The target is the transcription elongation factor GreAB, or possibly one domain of it. Bacterial Gre factors help stalled RNA polymerase get moving again. Target sequence: MTDRLKQDVDRLIDTDFQDVAALSAQLQTQFGPRQSQEAMVVRVGQGGALAGAALQRIELRSTQDAPSHATLVLDFSAPGPALEDVPWPDALLYPPRPDAAGSSAYWSLQRGQVTVILGLTKDQANLSFITISKQ

The site is a face of strands with loops around it. It mixes charged residues (Arg57, Glu59, Arg61, Asp65, Arg97) with nonpolar and aromatic ones (Met40, Val73, Tyr106, Ile117, Phe129).

The binder is a 91-residue helical minibinder, and this design is the first baseline: NEEEEELEEEDQELFDELYELWKENKGKGEKKVSEKLSKEVEKEKDKEKYLERLLERVERRLGEYGSNTELYDFFFILKIIIRRKLKKARQ

Modelled complex:
């Protein structure tokens, strides 16, 4: 699981998020049309998986004026993959925010202009979501 | 340090106000938030430094909330707004 997670996430980090076909292949999904919501442009994926775990929600978020500043939002079906150790030694663990309902601990990883957030379940045993933001 | 803690409280109060404004203005929330933030930015001597501080805090908030929550969506929009204002301030 950990090696597959690292491989799949590292590949997404190296993928151009404007290459929707490459993302679709990697996530085993079909993205729908661009939908505008104020300044945000969103494509919604139908179905999908990452690291052998099913995804219940896939969104590719960008803007019209900065399409290279895109964020991939990946929500796992419950339960998400187990994660006892992250496969990136430079990832940083942050505690949940105590005054925010629904806040959970998360790992943060920086790769140049790419930020990866690995959101955890309340018991911190499983991944709940991953976001990958390209600047 | 005590100065940074006070700024964090002030910034969080601003975020709370902007979030309520965004929620209350269906379809126009981004515009209303942007206008209010512009007024706050005009009060600052170093507009770029202020916006950089807010952006750092917004990026932390984006990790703290589940990606399927309304707060995540709000902070995502706020990030976009701040980045645009930063680009303008750096011209």
């Amino acid at each position: 699981m950990t090696d597959r997670l690292k491989q799949d996430v590292d590949r997404l980090i190296d993928t151009d998020f404007q290459d929707v076909a490459a993302l679709s292949a990697q996530l085993q999904t079909q993205f729908g049309p661009r939908q505008s919501q104020e300044a945000m442009v969103v494509r919604v994926g139908q179905g999908g998986a990452l690291a052998g775990a099913a995804l219940q929600r896939i969104e590719l978020r960008s803007t019209q004026d900065a399409p290279s500043h895109a964020t991939l939002v990946l929500d796992f079906s419950a339960p998400g993959p187990a994660l006892e150790d992250v496969p990136w030694p430079d990832a940083l663990l942050y505690p949940p925010r105590p005054d925010a309902a629904g806040s959970s601990a998360y790992w943060s990883l920086q790769r140049g202009q790419v930020t990866v957030i690995l959101g955890l379940t309340k018991d911190q045993a499983n991944l709940s979501f991953i976001t990958i933001s390209k600047q | 340090n005590e100065e940074e803690e006070e700024l964090e409280e002030e910034d969080q109060e601003l975020f709370d106000e902007l979030y309520e404004l965004w929620k209350e203005n269906k379809g126009k929330g981004e515009k209303k938030v942007s206008e209010k933030l512009s007024k706050e930015v005009e009060k600052e001597k170093d507009k770029e430094k202020y916006l950089e501080r807010l952006l750092e805090r917004v990026e932390r908030r984006l990790g703290e909330y589940g990606s399927n929550t309304e707060l995540y969506d709000f902070f995502f929009i706020l990030k976009i707004i701040i980045r645009r204002k930063l680009k303008k301030a750096r011209q």

Each variant is compared with the current baseline and replaces it only if predicted to bind better. Both the structures and the changes in binding described here are computed, and nothing has been measured.

Problem: Does Glu30Arg + Asn68Leu strengthen how the binder holds onto the target?

Solution: No, binding is predicted to get much weaker, so the baseline stays. Glu30, in helix 2, packs on the target's Glu38 and Ala39, and its side chain hydrogen-bonds to the backbone of Ala39. Asn68, in the loop before helix 4, only grazes target Arg57 and Asp75. The variant gives no reliable pose to compare. An arginine might be expected to suit target Glu38, so charge alone doesn't explain the loss, and the two mutations can't be separated.

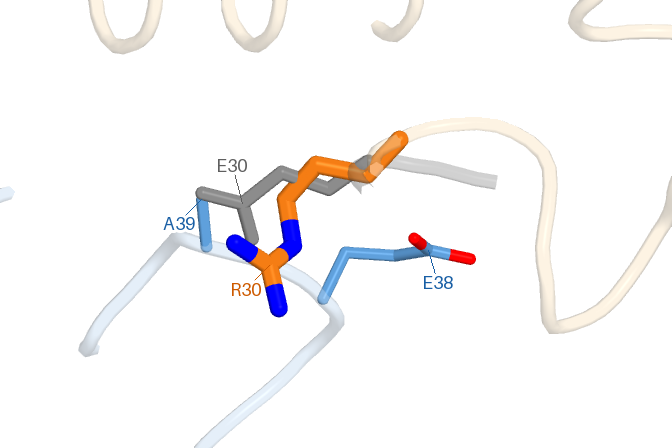
Glu30Arg near target Glu38 and Ala39, with the old side chain in gray, the new one in orange and the target in blue. These views use one predicted model apiece and draw its polar contacts as dashes; a bond that most other predictions lack is treated as absent in the text.

Problem: I'm sorry to bother you, but could you say whether Ile77Met, in helix 4, is a favourable change for binding the target?

Solution: Unfavourable, and by a large margin in the prediction. The baseline is kept. Ile77 packs on the target's Met40. With methionine in its place, the model finds no placement it can trust. Both side chains are nonpolar, so polarity isn't the reason, and the contacts don't supply another.

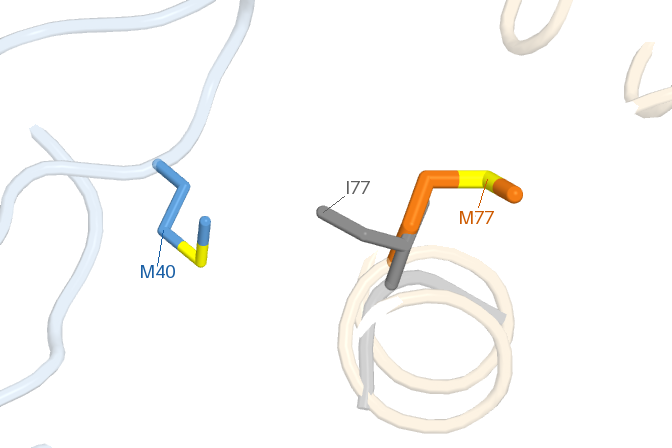
Ile77Met beside target Met40.

Problem: Is it correct to say that the Ser67Leu + Asp73Tyr variant outperforms the baseline in binding the target?

Solution: Incorrect; it is predicted to underperform badly, and neither mutation is kept. Ser67, in the loop between helices 3 and 4, hydrogen-bonds to target Arg57 and Asp75 and packs on Phe129. Asp73, in helix 4, forms a salt bridge with target Arg61. The new pose is too uncertain to read. A likely factor is that tyrosine has no negative charge to offer Arg61, though the leucine may share the blame.

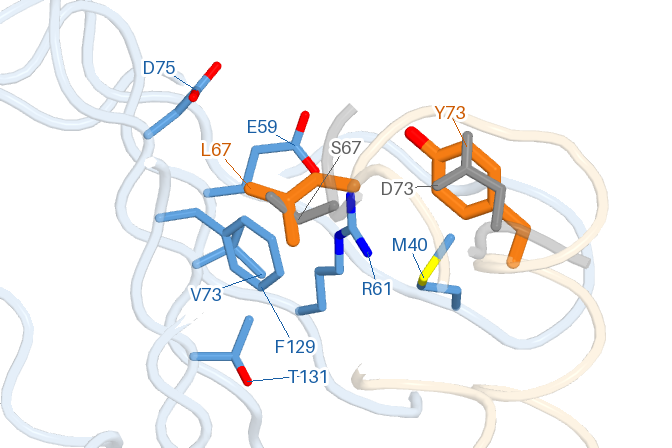
Ser67Leu and Asp73Tyr, with target Met40, Glu59, Arg61, Val73, Asp75, Phe129 and Thr131.

Problem: Say whether Arg61Glu, in helix 3 of the binder, raises binding.

Solution: It doesn't; predicted binding drops sharply, and the baseline stands. The binder's Arg61 packs on the target's Arg97 even though both are positively charged. Glutamate would put an opposite charge there, which looks sensible on paper. Yet the variant has no dependable pose, and the contacts don't explain why.

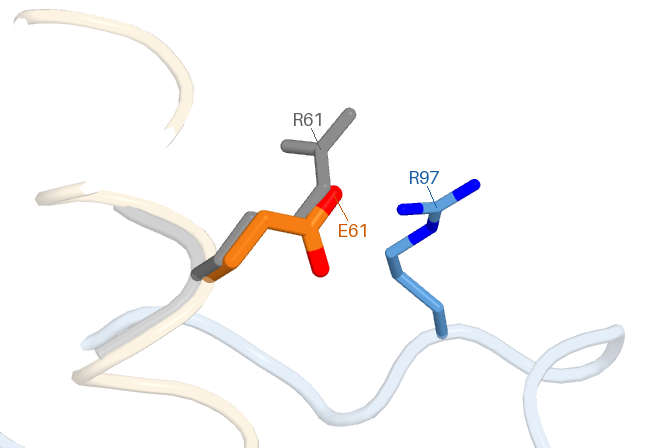
Arg61Glu on the binder, facing target Arg97.

Problem: Does Asp73Leu improve complementarity at the interface with the target?

Solution: No, binding is expected to be far worse, and the baseline is unchanged. This variant tests position 73 by itself. The aspartate's salt bridge with target Arg61 is the contact at stake, and leucine, being uncharged, can't form it. That is the probable reason, although the pose is again too unsure to show what replaces it.

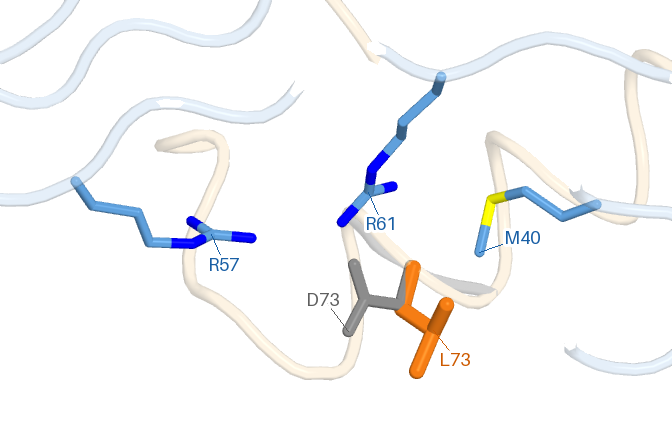
Asp73Leu, laid onto the earlier design's pose, near target Met40, Arg57 and Arg61.

Problem: Does Glu64Thr, near the end of helix 3, strengthen how the binder holds onto the target?

Solution: No, binding is predicted to be plainly weaker, and the mutation is dropped. Glu64 packs on target Arg97 and Tyr106, while its backbone hydrogen-bonds to Ser103. No trustworthy pose emerges for threonine, so what becomes of these contacts is unknown and the cause stays open.

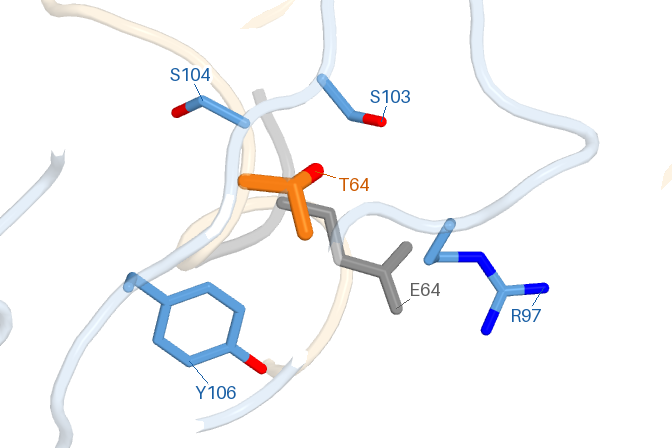
Glu64Thr near target Arg97, Ser103, Ser104 and Tyr106.

Problem: I'm sorry to bother you again, but is Ser38Gly + Glu64Asn a favourable change for binding the target?

Solution: Favourable, according to the prediction, and both mutations join the baseline. Ser38, in helix 2, has no steady target contact, and neither does the glycine. At position 64, the asparagine side chain hydrogen-bonds to the backbones of target Pro95 and Ser104. The binder's backbone also bonds to that of Ser104, and packing on Tyr106 continues, while packing on Arg97 goes. Asparagine's polar side chain probably suits this loop, but the glycine's share is untested.

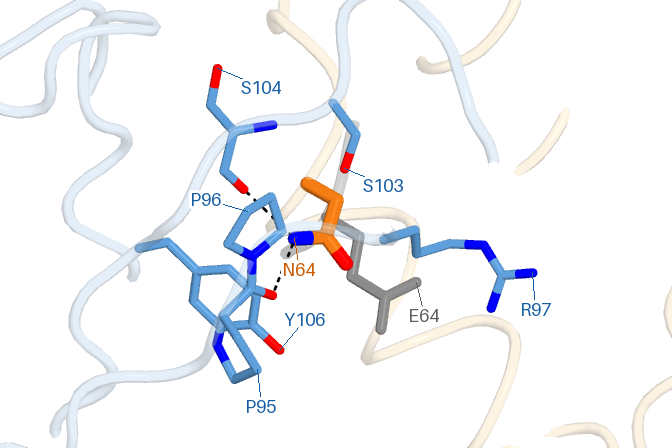
Glu64Asn among target Pro95, Pro96, Arg97, Ser103, Ser104 and Tyr106.

Problem: Is it correct to say that the Leu62Ile + Gly63Asn variant outperforms the baseline in binding the target?

Solution: Incorrect; it is predicted to do far worse, so the baseline remains. Both residues sit in helix 3. Leu62 lightly touches target Phe129, and Gly63 lightly touches Ser104, Tyr106, Ile117 and Phe129. The variant's pose can't be relied on. Asparagine may be too polar for a spot beside Tyr106 and Ile117, but the isoleucine could matter too.

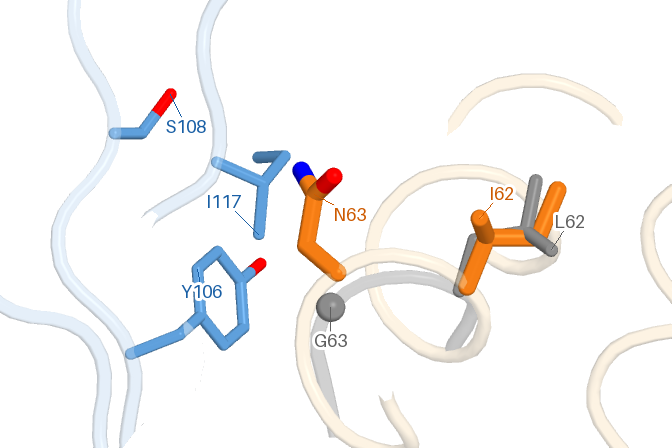
Leu62Ile and Gly63Asn, laid onto the earlier design's pose, near target Tyr106, Ser108 and Ile117.

Problem: Say whether Thr69Lys, at the start of helix 4, raises binding.

Solution: It does, in the prediction, and lysine enters the baseline. Thr69 has no steady contact with the target. Lys69 forms a salt bridge with target Glu59, which probably outweighs the nearby positive charges of Arg57 and Arg61. Neighbours shift as well: Tyr65 now packs on Arg97 and Ser103, while Ser67 gives up Asp75 and Phe129 for a hydrogen bond to Ser128.

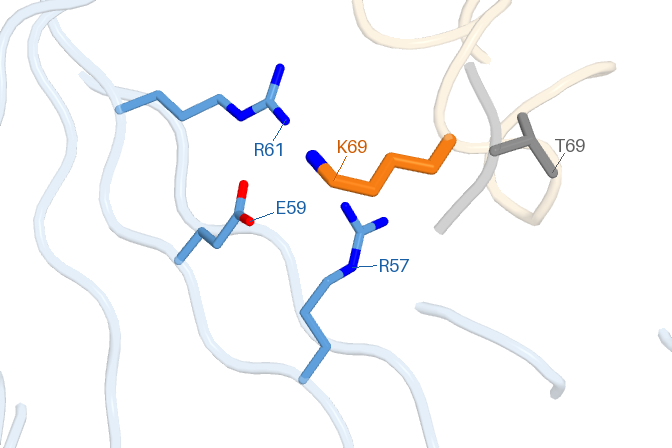
Thr69Lys with target Arg57, Glu59 and Arg61.

Problem: Does Gly63Ala + Tyr72Phe improve complementarity at the interface with the target?

Solution: Yes, binding is predicted to improve, and both mutations are carried forward. In helix 3, Ala63 turns glycine's light touches into packing on target Tyr106 and Ile117. In helix 4, Phe72 packs on Arg61, Val73 and Thr131, just as the tyrosine does. Nearby, the backbone of Gly66 gains a hydrogen bond to Arg57, Ser67 returns from Ser128 to Phe129, and Ile80 reaches Met40. Alanine's small nonpolar side chain plausibly helps, but the pair is untested separately.

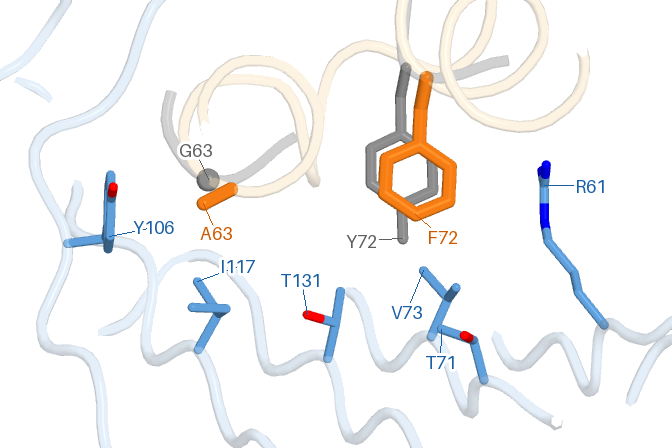
Gly63Ala and Tyr72Phe, with target Arg61, Thr71, Val73, Tyr106, Ile117 and Thr131.

Problem: Does Lys69Glu + Phe72Ile, both in helix 4, strengthen how the binder holds onto the target?

Solution: No, binding is predicted to become much weaker, and the baseline holds. Glu69 swaps the salt bridge with target Glu59 for one with Arg57, but now sits near the like charge of Glu59. Ile72 only skims Arg57, Arg61 and Val73, where phenylalanine packs firmly on Arg61, Val73 and Thr131. The smaller, non-aromatic side chain probably covers less surface, though the charge swap may contribute.

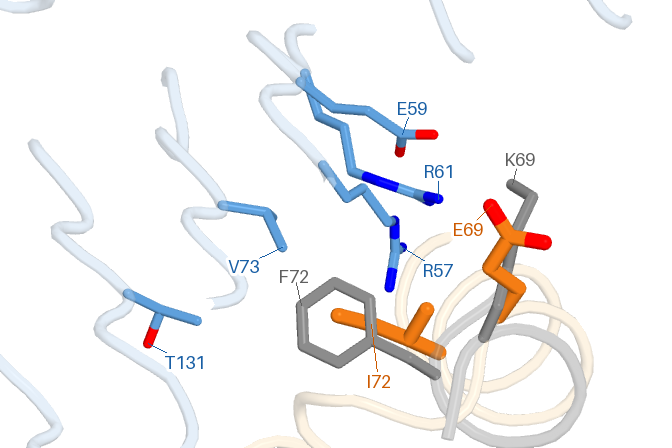
Lys69Glu and Phe72Ile near target Arg57, Glu59, Arg61, Val73 and Thr131.

Problem: Could you kindly say whether Ala63Pro is a favourable change for binding the target?

Solution: Unfavourable, and strongly so in the prediction; alanine stays. Proline still packs on target Tyr106 and Ile117, so the local contacts don't account for the loss. Farther away, Ile80 no longer packs on Met40, while Asn64 gains packing on Ser103 and Ser67 a hydrogen bond to Ser128. Proline's rigid ring may sit badly in helix 3, but that is only a guess.

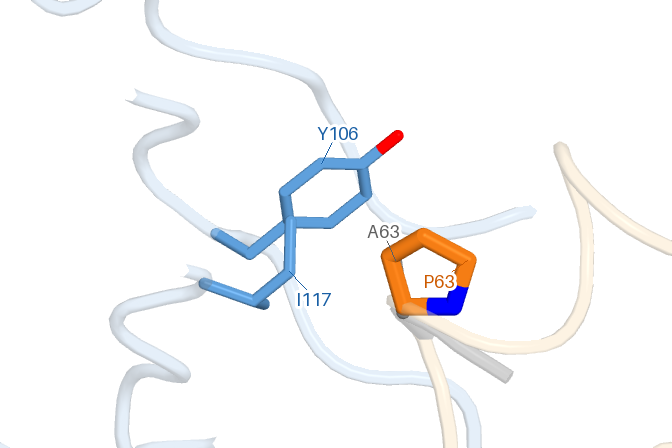
Ala63Pro against target Tyr106 and Ile117.

Problem: Is it correct to say that the Phe72Tyr + Asp73Tyr variant outperforms the baseline in binding the target?

Solution: Incorrect; a much weaker hold is predicted, and neither mutation is adopted. Phe72 packs on target Arg61, Val73 and Thr131, and tyrosine is what the starting design has there. Asp73 forms its salt bridge with Arg61 despite lying near the like charge of Glu59. No firm pose comes out, but losing the aspartate's charge is a likely cause, in line with the leucine variant at this position.

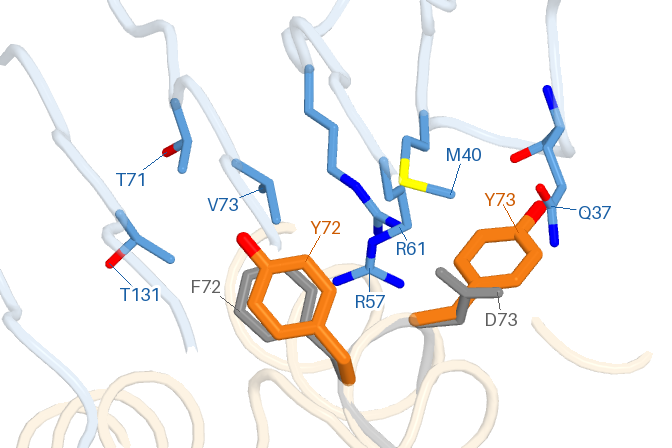
Phe72Tyr and Asp73Tyr, laid onto the earlier design's pose, near target Gln37, Met40, Arg57, Arg61, Thr71, Val73 and Thr131.

Problem: Say whether Gln12Leu + Asp73Phe raises binding.

Solution: It doesn't; it is predicted to lower it greatly, and the baseline is untouched. Gln12, in helix 1, hydrogen-bonds to target Arg97, which leucine's nonpolar side chain can't do. Phenylalanine, likewise, can't replace the salt bridge between Asp73 and target Arg61. Either loss could matter, and with no solid pose for the variant their shares can't be told apart.

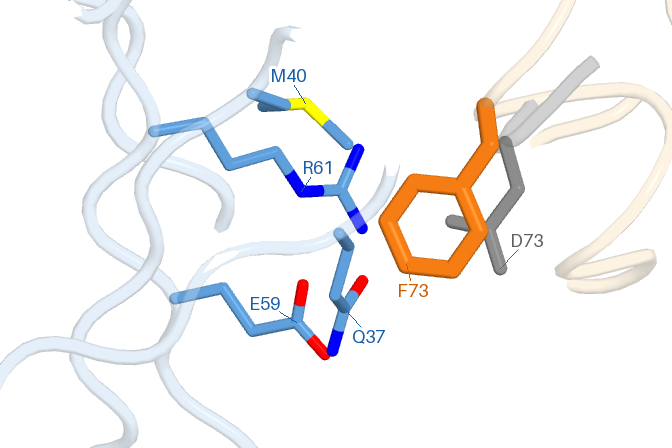
Asp73Phe near target Gln37, Met40, Glu59 and Arg61.

Problem: Does Arg60Glu + Asn64Gln, both in helix 3, improve complementarity at the interface with the target?

Solution: No, predicted binding is about unchanged, so the baseline keeps Arg60 and Asn64. Position 60 only brushes target Tyr106 with either residue. Asn64 hydrogen-bonds through its side chain to the Pro95 and Ser104 backbones, and also bonds to Ser103. Gln64 loses these but keeps the backbone-to-backbone bond with Ser104 and the packing on Tyr106, and adds packing on Arg97. The longer side chain's extra packing may offset the lost bonds.

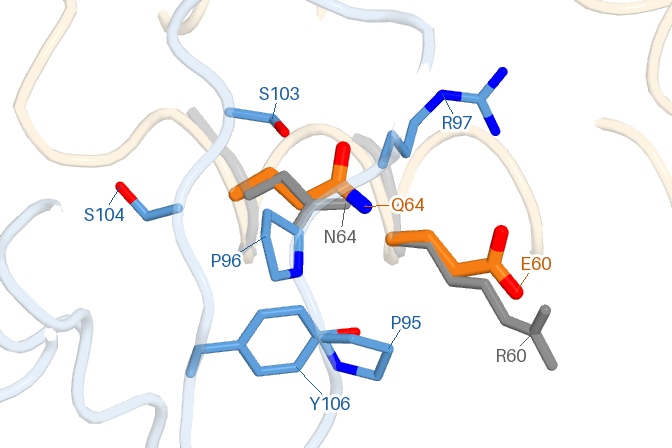
Arg60Glu and Asn64Gln near target Pro95, Pro96, Arg97, Ser103, Ser104 and Tyr106.

Problem: Does Ala63Trp + Gly66Gln strengthen how the binder holds onto the target?

Solution: No, binding is predicted to be far weaker, and both mutations are left out. Their own contacts actually grow. Trp63 packs on target Tyr106, Thr115 and Ile117. Gln66 keeps the backbone bond to Arg57, packs on Val73 and Phe129, and hydrogen-bonds to Asp75 and Thr131. Meanwhile Ser67 loses Phe129 and Lys69 loses its salt bridge with Glu59. The added bulk may push these neighbours out of place.

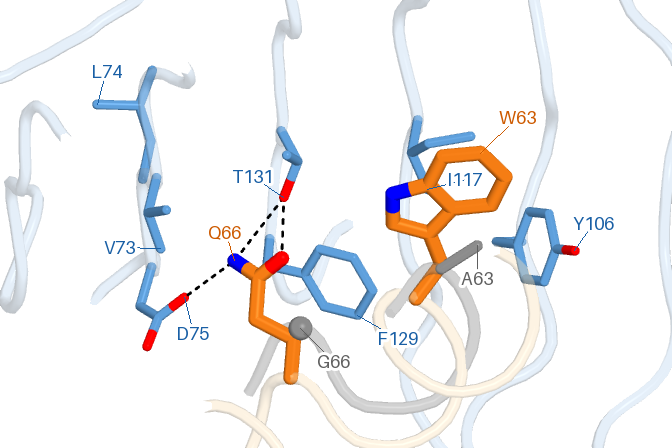
Ala63Trp and Gly66Gln near target Val73, Leu74, Asp75, Tyr106, Ile117, Phe129 and Thr131.

Problem: One more favour, please: is Asn64Asp + Ser67Gly a favourable change for binding the target?

Solution: Unfavourable, with a large predicted loss, and the baseline stays put. Asp64 only packs on target Ser103, without asparagine's hydrogen bonds to Pro95, Ser103 and Ser104 or its packing on Tyr106. Gly67 barely reaches Phe129, on which Ser67 packs. Aspartate is close to asparagine in size but charged, which may not suit this loop; glycine's missing side chain may also count.

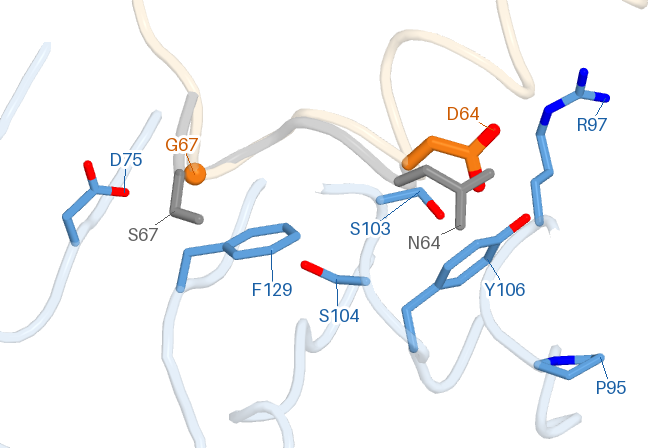
Asn64Asp and Ser67Gly near target Asp75, Pro95, Arg97, Ser103, Ser104, Tyr106 and Phe129.

Problem: Is it correct to say that the Arg57Leu + Asn68His variant outperforms the baseline in binding the target?

Solution: Correct; it is predicted to bind better, and both mutations are adopted. Position 57, in helix 3, has no steady target contact before or after. His68, in the loop, lightly touches target Arg57, Ala101 and Gly102, where Asn68 has no steady contact. Gln12 now packs on Arg97 instead of hydrogen-bonding to it. These small changes don't really explain the gain.

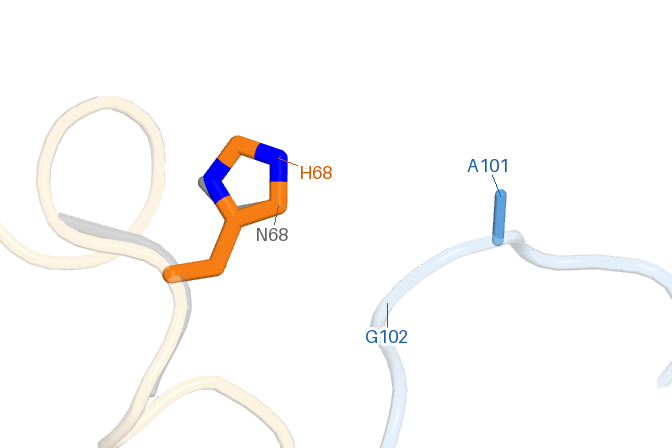
Asn68His near target Ala101 and Gly102.

This last variant is the best design overall, predicted to bind far better than the starting one. It carries Ser38Gly, Arg57Leu, Gly63Ala, Glu64Asn, Asn68His, Thr69Lys and Tyr72Phe: NEEEEELEEEDQELFDELYELWKENKGKGEKKVSEKLGKEVEKEKDKEKYLERLLELVERRLANYGSHKELFDFFFILKIIIRRKLKKARQ

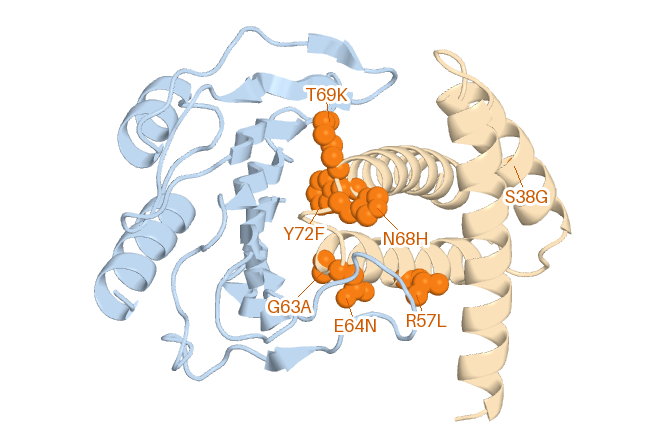
The whole final complex, with the target in pale blue, the binder in pale orange and the side chains that differ from the start as orange spheres.

What does this target want from a binder? The predictions favor a negative charge at position 73, facing target Arg61. Leucine alone there is far worse, and tyrosine and phenylalanine fail in every pair that includes them. Next to it, lysine at 69 pairs with target Glu59, and an aromatic residue at 72 covers Arg61, Val73 and Thr131. Glutamate at 69 and isoleucine at 72 fail together, so their shares are unknown.

At the end of helix 3, position 63 favors a small nonpolar side chain against Tyr106 and Ile117. Proline alone is harmful there, and asparagine and tryptophan each fail as part of a pair. Position 64 favors an uncharged polar side chain that can bond with the Pro95 to Ser104 loop. Asparagine does well, and glutamine holds level alongside Arg60Glu. Threonine is worse, so being polar isn't enough, and aspartate fails in a pair.

Ile77 against Met40 and the binder's Arg61 against Arg97 are best left alone, since a single mutation at either is predicted to cost a lot. Glu30, Ser67 and Gln12 also look worth keeping, though they are only tested alongside other mutations. Finally, more contact isn't always better: Ala63Trp + Gly66Gln adds plenty and is still predicted to bind far worse.